The target is a DUF4440 domain-containing protein from Betaproteobacteria, and the binder is a minibinder of 65 residues. The two sequences are:

Target: MLESIEHQIDAVEEELRLAMLASDVESLDALISPSLIFTTHFGSSISKQDDLDIHRSGALKFQAIEPSERKVLILNGLGYVSVRMRLSGAFSGSPFQEDVRFSRVWQRSQRNSWQVVVGQATVVQPK
Starting binder: NEEFKRIFEQNKKDLREAAEEAGREDVYDIAIKEFERKFPLARSVLDAIFLKAEVKSLIRELPSQ

Folding the sequences together gives this model.
């Protein structure tokens, strides 16, 4: 039984959320494309290795990652996601709480699994 | 604020250690100036996290001095 592409994207979005929450680098390695382009607030990009190293370091520990306002578009077999995430945790021992919107593109790998190939995050401004 | 100041100082320590471990102390002064220039522009801790990653990559990629 095959699930719709949209339902599959919802599932991998949840897998990604749980992997980030647990700092589960093995799952993150499976969910992130080696071709990742993640565009930073500063207008540059970081690679998959750079992204994984953030989690490997142990310096970033999430306490909560709460999604809302998720929008999914399926475009020629790609899954575009825009999702708001309220984040809390600690970075290098300093507690933080943030409200950000992630944009991600999911692509099927050659092994027919979904991987994030493009990403960006921006701060949600209060009204 | 005080937490953002702690993150700034800790990230600088981590970047120096990264340069030392990679044998790239020759480029640290250039890389840390880029970190110091961009850090005040961060809108979130997440931005600061990504900036640290960006500058670590710069340490690996800069030409030898």
């Amino acid at each position: 039984m095959l699930e719709s592409i949209e339902h599959q994207i919802d599932a991998v979005e949840e897998e990604l959320r749980l992997a980030m929450l647990a700092s589960d680098v093995e799952s993150l390695d499976a969910l992130i494309s080696p071709s990742l382009i993640f565009t930073t607030h500063f207008g540059s990009s970081i690679s998959k290795q750079d992204d994984l190293d953030i989690h490997r370091s142990g310096a970033l520990k999430f306490q909560a990652i709460e999604p809302s306002e998720r929008k999914v578009l399926i475009l020629n077999g790609l899954g575009y996601v825009s999702v708001r995430m309220r984040l809390s945790g600690a970075f290098s021992g300093s507690p933080f709480q943030e409200d950000v919107r992630f944009s991600r593109v999911w692509q099927r790998s050659q092994r027919n699994s979904w991987q994030v190939v493009v990403g960006q995050a921006t701060v949600v401004q209060p009204k | 604020n005080e937490e953002f100041k702690r993150i700034f100082e800790q990230n600088k320590k981590d970047l120096r250690e990264a340069a030392e471990e990679a044998g790239r102390e020759d480029v640290y002064d250039i890389a840390i100036k880029e970190f110091e220039r961009k850090f005040p522009l961060a809108r979130s801790v997440l931005d600061a996290i990504f900036l640290k990653a960006e500058v670590k990559s710069l340490i690996r990629e800069l030409p030898s001095q």

The binder sits mainly against a sheet of the target, with its third helix doing most of the work. From that helix, the binder's Val45, Ile49, Phe50 and Ala53 face a greasy patch made of the target's Phe38, Thr40, Ile46, Ile54, Leu60, Phe91 and Phe96. Nearby, the binder's Leu46 rests against the target's Val100 and Phe102, and the backbones of Val45 and Leu46 hydrogen-bond to the target's Glu98. The rim is more polar. The binder's Asp47 and Arg43 meet the target's His41, Glu54 hydrogen-bonds to Ser44, and Arg60 forms a salt bridge with Asp50. Helix 1 adds Ile7 and Gln10 beside the target's Phe91, Ser92 and Ser94, while Lys38 and Leu41 of helix 2 lie against Phe42.

The structures are computed models, and every effect below comes from comparing a prediction model's interface scores, not from an experiment. Each mutant is compared with the parent, the best design so far.

Here's what Asp47→Ser + Arg60→Val does to this binder: it is predicted to lower affinity by a large margin, so the parent stays. In the parent, Asp47 lies against the target's His41 and Phe42, and Arg60 pairs with the target's Asp50. Valine has no charge, so that salt bridge must go, and serine is both smaller than aspartate and neutral. The model settles on no reliable placement for either new residue, and the pair cannot be split into separate costs.

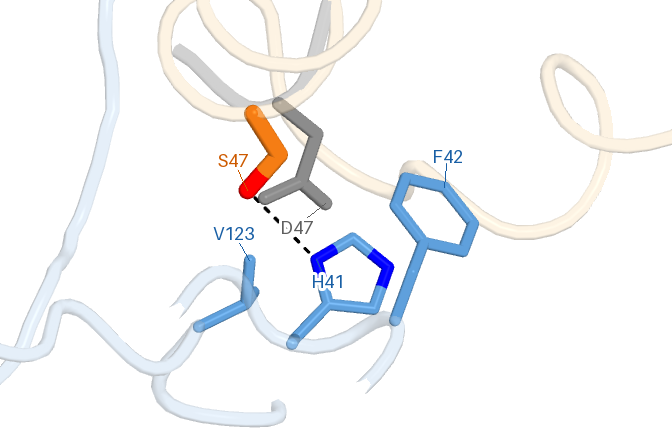
Asp47→Ser on the binder, near the target's His41, Phe42 and Val123, with the old side chain in gray, the new one in orange and the target's residues in blue. Throughout, dashed lines are the polar contacts of just the one model drawn; the description keeps to bonds found in a majority of the models.

With Asp47→Asn in place, the binder appears, by prediction, to underperform the parent, which is kept. This substitution tests position 47 alone. Asparagine is close to aspartate in size but has no negative charge. It still rests on the target's His41 but no longer on Phe42, and the neighboring Arg43 loses its own contact with His41. The likely reason is the missing charge, since histidine can carry a positive one.

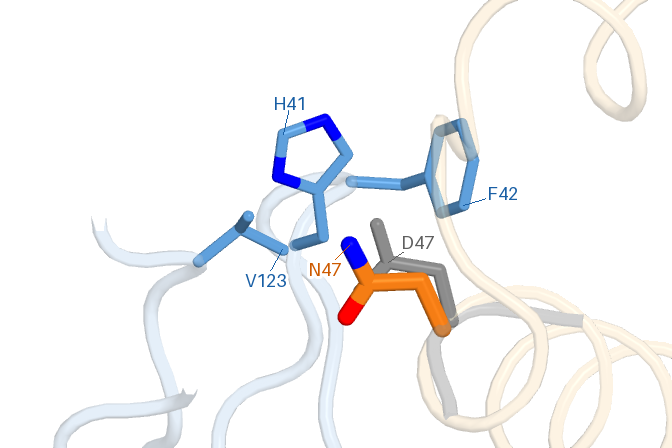
Asp47→Asn on the binder, with the target's His41, Phe42 and Val123.

Note re Leu41→Ile + Lys52→His + Ala53→Pro: this mutant is predicted to weaken affinity for the target greatly, and the parent is retained. Leu41 covers the target's Phe42 and makes a backbone hydrogen bond to His41. Lys52 only grazes Phe91, and Ala53 tucks between Ile46 and Ile54. None of the three replacements gets a trustworthy position. Proline inside a helix is a plausible culprit, because it disrupts the helix's own hydrogen bonding, but the test does not isolate it.

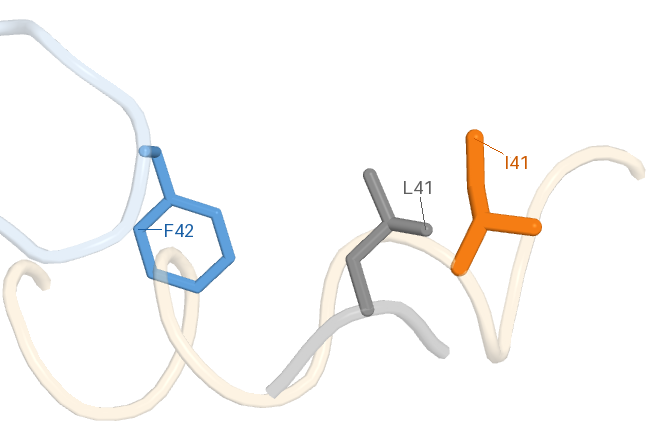
Leu41→Ile, laid onto the earlier design's pose, beside the target's Phe42.

The Val45→Pro variant is predicted to lose affinity for the target, and the parent carries on. Val45 does two jobs: its side chain sits against the target's Phe91 and Phe96, and its backbone hydrogen-bonds to Glu98. The mutant's contacts here cannot be read with confidence. Proline lacks the backbone hydrogen that other residues have, so it probably fits poorly at a position that relies on its backbone.

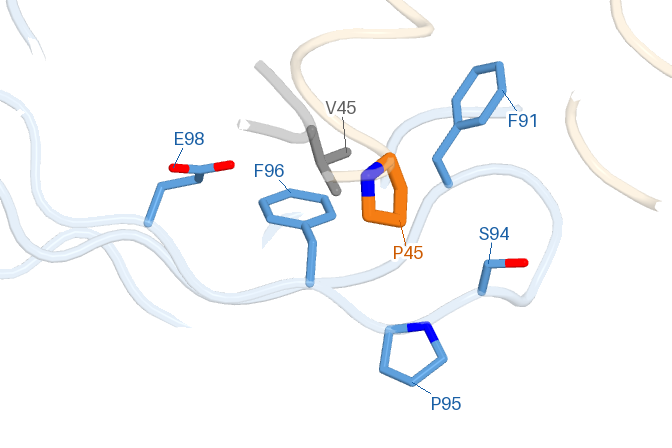
Val45→Pro on the binder, with the target's Phe91, Ser94, Pro95, Phe96 and Glu98.

Change: Phe50→Val. Predicted effect on the binder's hold on the target: looser, so the parent remains. Phe50 reaches into the greasy patch and touches the target's Phe38, Thr40, Ile46 and Ile54. Valine is also hydrophobic but much shorter, so it probably fills less of that space. Its exact placement is uncertain in the model.

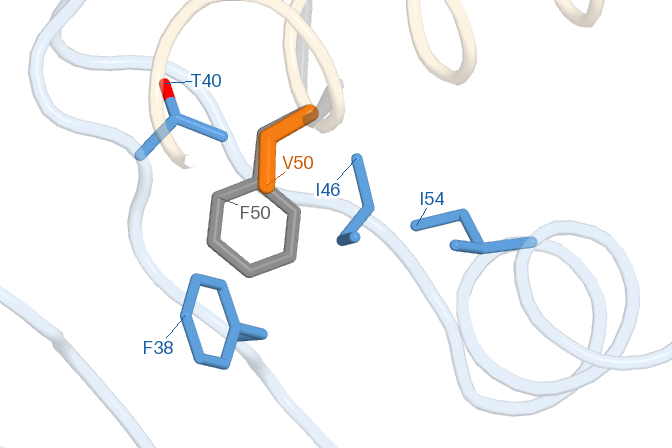
Phe50→Val on the binder, facing the target's Phe38, Thr40, Ile46 and Ile54.

Ala53→Phe is listed with a strongly unfavorable predicted effect on binding, and the parent is unchanged. Ala53 is a small residue held close to the target's Ile46 and Ile54. Phenylalanine suits greasy surroundings in principle, but it is far larger, and the likely problem is a lack of room. The model gives no dependable pose for the new ring.

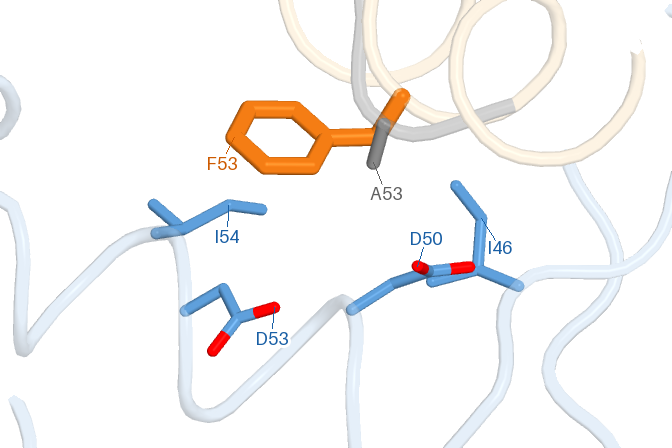
Ala53→Phe on the binder, near the target's Ile46, Asp50, Asp53 and Ile54.

Here's what Arg43→Gln + Asp47→Trp does to this binder: it is predicted to lower affinity severely, and the parent holds its place. Both parent residues touch the target's His41, and Asp47 also touches Phe42. The mutant removes a positive charge and a negative one, and puts a bulky ring where aspartate was. Losing the aspartate's charge may again hurt, as it may with asparagine, but the two substitutions arrive together and neither new contact is resolved.

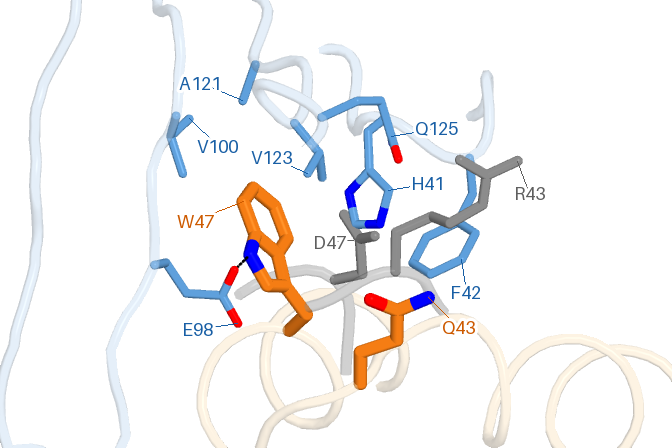
Asp47→Trp and Arg43→Gln on the binder, with the target's His41, Phe42, Glu98, Val100, Ala121, Val123 and Gln125.

With Asn11→Pro + Leu51→Met in place, the binder appears, in the model, to underperform the parent by a wide margin, so the parent is kept. Asn11, in helix 1, only brushes the target's Phe91, while Leu51 rests on Phe42. Methionine is a fairly mild replacement for leucine. Proline in mid-helix is the harsher change and may account for much of the loss, though nothing here separates the two.

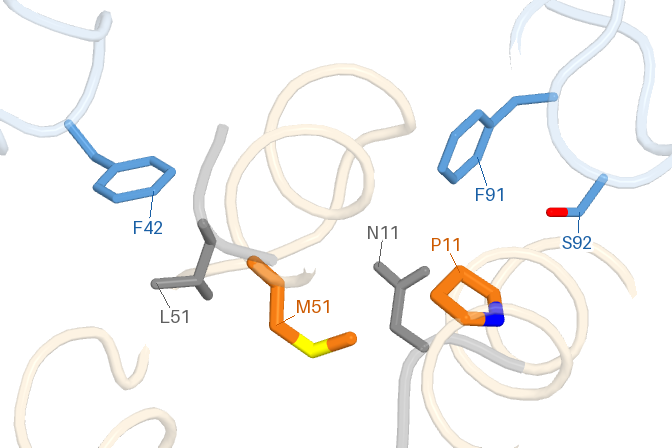
Asn11→Pro and Leu51→Met on the binder, near the target's Phe42, Phe91 and Ser92.

Note re Ala48→Leu: it is predicted to improve affinity for the target greatly, and this mutant becomes the new parent. Ala48 has no lasting contact with the target, and Leu48 only grazes Phe91. More changes around it: Asn11 now hydrogen-bonds to the target's Ser92, Lys52 lies against Phe91, and Val45 reaches Glu98. In exchange, Ser44 loses Glu98, Leu46 loses its backbone hydrogen bond to Glu98, and Ala53 lets go of Ile46. Extra hydrophobic bulk near Phe91 probably helps, but the direct contact looks too slight to explain so large a gain.

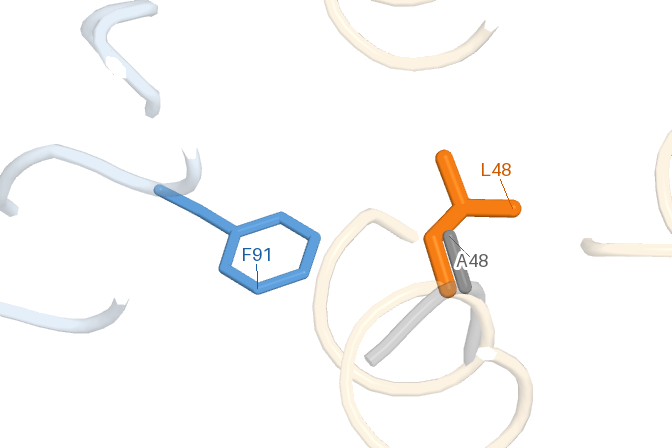
Ala48→Leu on the binder, beside the target's Phe91.

The Leu41→Gln + Leu46→Ile variant is predicted to gain affinity for the target, and it replaces the parent. Gln41 keeps both the backbone hydrogen bond to the target's His41 and the packing on Phe42. Ile46 trades Phe102 for Leu87 and Glu98 while holding on to Val100. Glu3, in helix 1, also gains a hydrogen bond to Ser94. The gain belongs to the pair. A branched hydrophobic side chain seems at home among these residues, and glutamine is at least tolerated at the more polar edge.

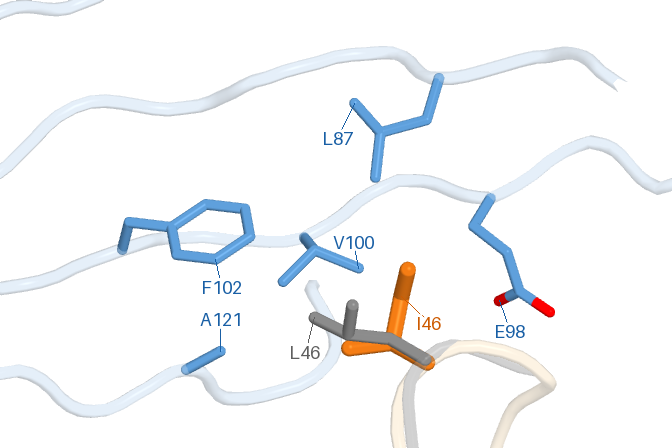
Leu46→Ile on the binder, with the target's Leu87, Glu98, Val100, Phe102 and Ala121.

Change: Ser44→Ile + Phe50→Met. Predicted effect on the binder's hold on the target: much looser, so the parent stays. Ser44 lightly touches the target's Glu98 and Val123, and Phe50 still fills the patch around Phe38, Thr40, Ile46 and Ile54. Isoleucine brings a greasy side chain close to a charged glutamate, which may be a poor match. The model shows no clear pose for either residue, so the blame remains shared.

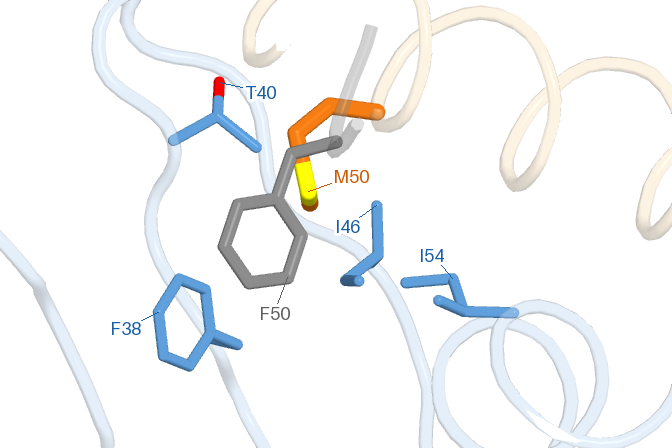
Phe50→Met, laid onto the earlier design's pose, with the target's Phe38, Thr40, Ile46 and Ile54.

Val45→Phe is listed with an unfavorable predicted effect on binding, and the parent is kept. On paper, little changes: Phe45 still touches the target's Phe91, Phe96 and Glu98, and its backbone still hydrogen-bonds to Glu98. The one contact lost is elsewhere, between Gln10 and Ser92. The larger ring may crowd its surroundings, but the contacts alone do not explain the drop.

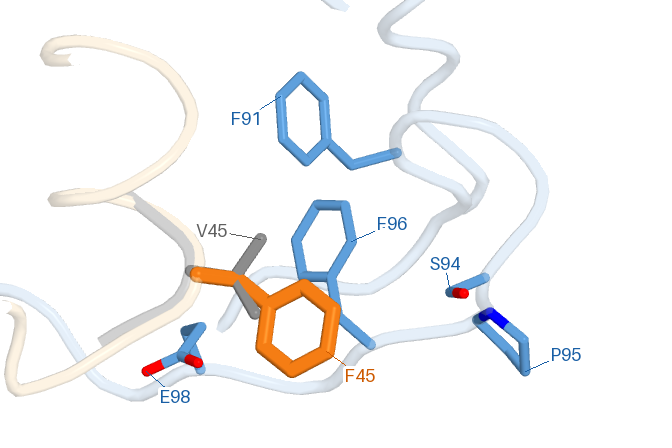
Val45→Phe on the binder, near the target's Phe91, Ser94, Pro95, Phe96 and Glu98.

Here's what Arg24→Lys + Val45→Phe + Ala53→Gly does to this binder: it is predicted to lower affinity by a large margin, and the parent survives. Arg24 has no steady contact with the target, and lysine keeps its positive charge, so that swap looks mild. Val45→Phe is already predicted to cost affinity alone. Ala53→Gly removes the small side chain resting on the target's Ile54. With no reliable pose for the new residues, the shares of the loss stay open.

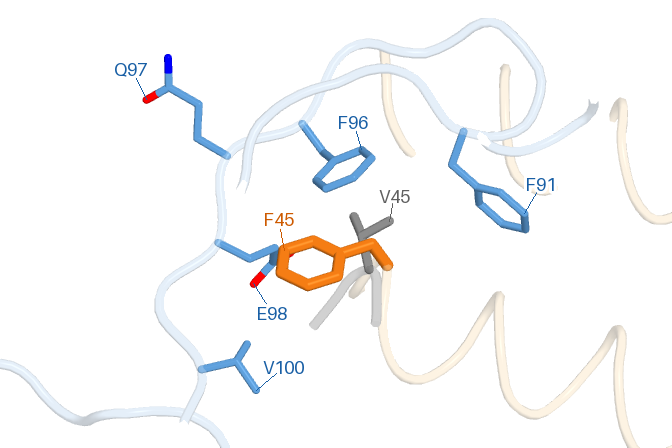
Val45→Phe, laid onto the earlier design's pose, with the target's Phe91, Phe96, Gln97, Glu98 and Val100.

With Lys38→Gly + Arg43→Ile + Glu54→His in place, the binder appears, by prediction, to underperform the parent badly, so the parent is retained. Here the new contacts are visible. Gly38 loses the target's Phe42, Ile43 leaves His41 for Val123, and His54 packs on Phe42 and Ser44 in place of Glu54's hydrogen bond to Ser44. Asp47 also loses Phe42. Together, the substitutions strip charged side chains from a polar rim, which plausibly hurts, but no single one can be blamed.

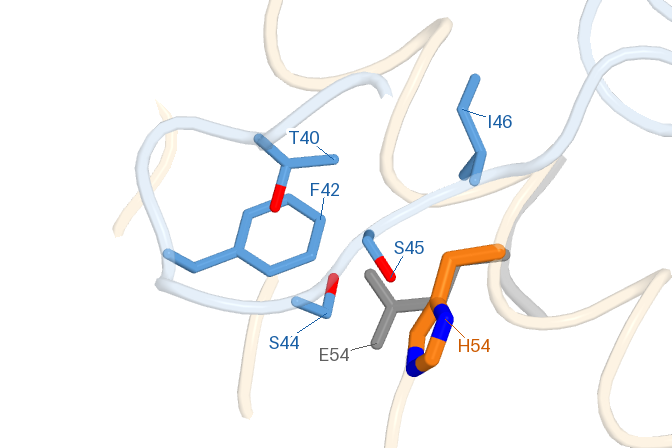
Glu54→His on the binder, with the target's Thr40, Phe42, Ser44, Ser45 and Ile46.

Note re Ala53→Gly: alone, it is predicted to weaken affinity for the target greatly, and the parent stands. Gly53 has no steady contact with the target, whereas Ala53 rests on Ile54. Arg60 gains a salt bridge with the target's Asp53, but Lys56 loses one with that same residue, and Glu3 loses its hydrogen bond to Ser94. Glycine lacks a side chain and makes helices more flexible, which probably matters here.

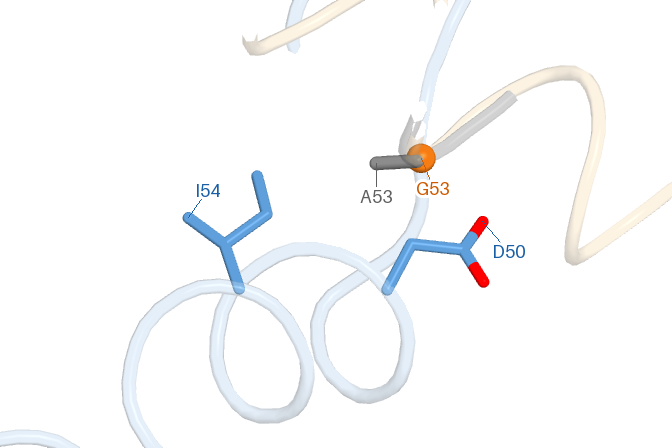
Ala53→Gly on the binder, beside the target's Asp50 and Ile54.

The Glu3→Ala + Phe50→Met + Lys52→Tyr variant is predicted to gain affinity for the target, and it becomes the new parent. Ala3 gives up the hydrogen bond to the target's Ser94 and only grazes it. Met50 keeps Phe38, Thr40 and Ile46 but drops Ile54. Tyr52 stays on Phe91, where an aromatic ring is a natural partner for another. Ser44 regains contact with Glu98, while Ile46 loses it. The credit is shared, but methionine is evidently acceptable at position 50 in this setting.

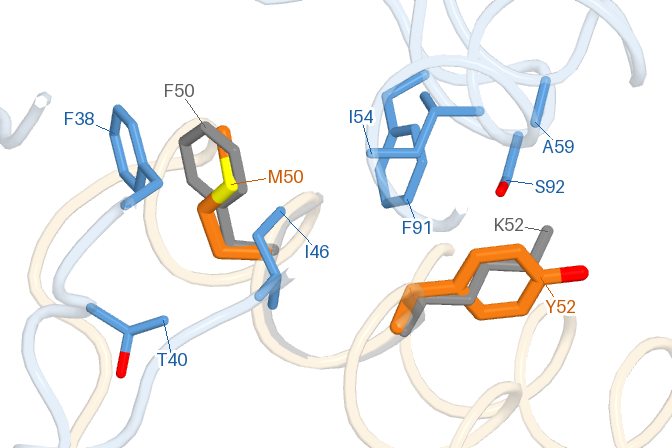
Phe50→Met and Lys52→Tyr on the binder, with the target's Phe38, Thr40, Ile46, Ile54, Ala59, Phe91 and Ser92.

Change: Arg43→Leu + Asp47→Ser + Ile49→Val. Predicted effect on the binder's hold on the target: far looser, so the parent remains. Leu43 still touches the target's His41, and Val49 keeps Ile54, Leu60 and Phe91. Ser47, however, only skims His41 and Phe42. Ile46 regains a backbone hydrogen bond to Glu98 but loses Val100, and Ser44 loses Glu98. The weakened contact at 47 is a likely contributor, though the three changes are not separated.

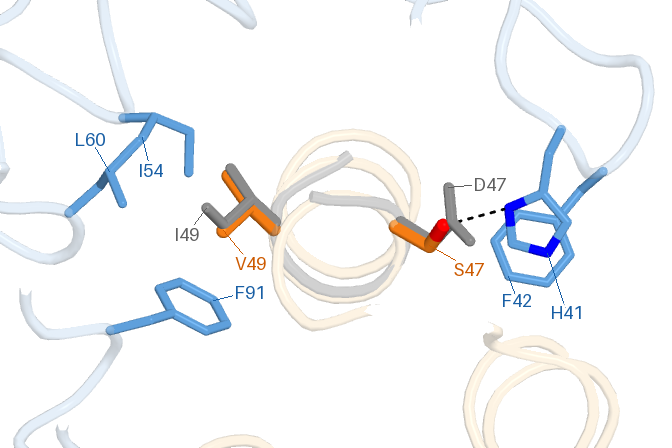
Ile49→Val and Asp47→Ser on the binder, near the target's His41, Phe42, Ile54, Leu60 and Phe91.

Leu48→Pro is listed with a strongly unfavorable predicted effect on binding, and the parent is kept. Leu48 barely meets the target's Phe91, so lost contact alone is a weak explanation. Proline in the middle of the main binding helix more likely disturbs the helix itself. The model offers no firm pose for it.

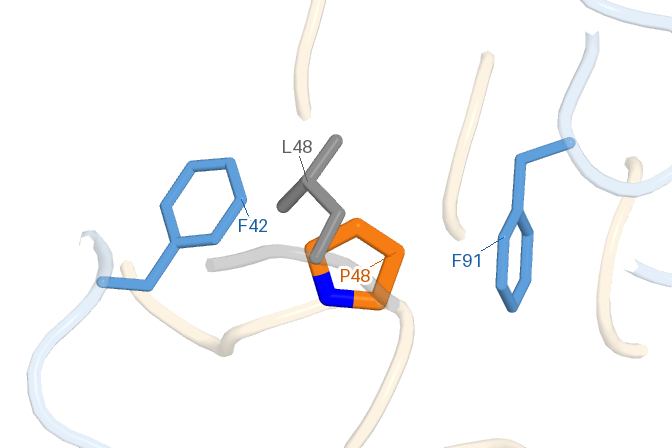
Leu48→Pro on the binder, with the target's Phe42 and Phe91.

Here's what Ser44→Glu does to this binder: it is predicted to lower affinity by a large margin, and the parent is again unchanged. Ser44 is small and neutral and rests against the target's Glu98. Glutamate puts a second negative charge beside the first, so repulsion is the likely reason, although the new side chain's position is not resolved.

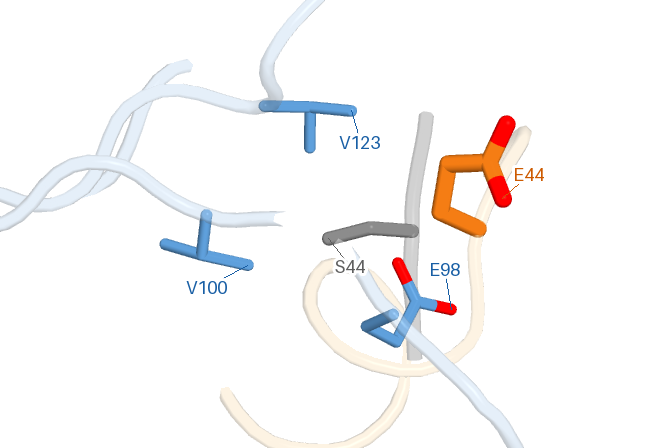
Ser44→Glu on the binder, with the target's Glu98, Val100 and Val123.

The best design overall is therefore the Glu3→Ala + Phe50→Met + Lys52→Tyr mutant, which also carries Ala48→Leu, Leu41→Gln and Leu46→Ile. It is predicted to bind far better than the starting design.

Final binder: NEAFKRIFEQNKKDLREAAEEAGREDVYDIAIKEFERKFPQARSVIDLIMLYAEVKSLIRELPSQ

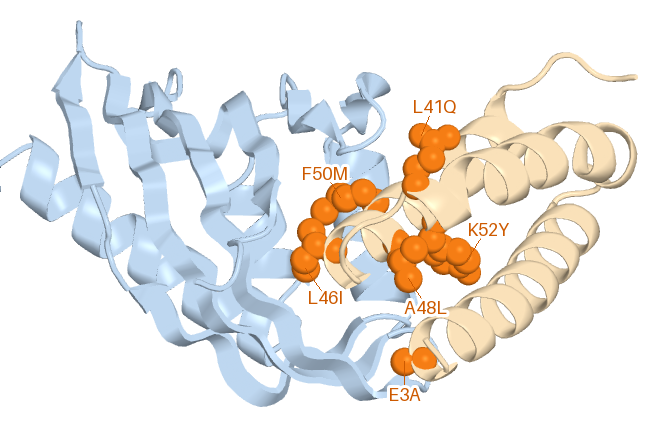
The whole final complex, with the target in pale blue, the binder in pale orange, and the side chains that differ from the start as orange spheres.

For this target, the predictions favor a well-formed third helix that carries the interface. Its greasy face needs side chains matched in size: valine at 45, isoleucine at 49, and a long hydrophobic residue at 50, where phenylalanine and methionine both appear in strong designs but valine does worse. Position 53 wants alanine, since glycine and phenylalanine each fail alone. Leucine at 48 is strongly favored over alanine. Isoleucine at 46 and tyrosine at 52 sit in improved designs, but neither was tested alone.

Around the rim, the predictions favor aspartate at 47 near the target's His41 and Phe42, and a small, neutral serine at 44 beside Glu98. Arg43, Glu54 and Arg60 make sensible polar or charged contacts, but their individual worth is unproven, as they changed only in company. Glutamine at 41 is compatible with a good design.

What to avoid is proline in the third helix, added negative charge near the target's Glu98, and bulk at position 53. Contact counting also has limits: phenylalanine at 45 keeps its contacts and still scores worse, while leucine at 48 gains much from a grazing touch.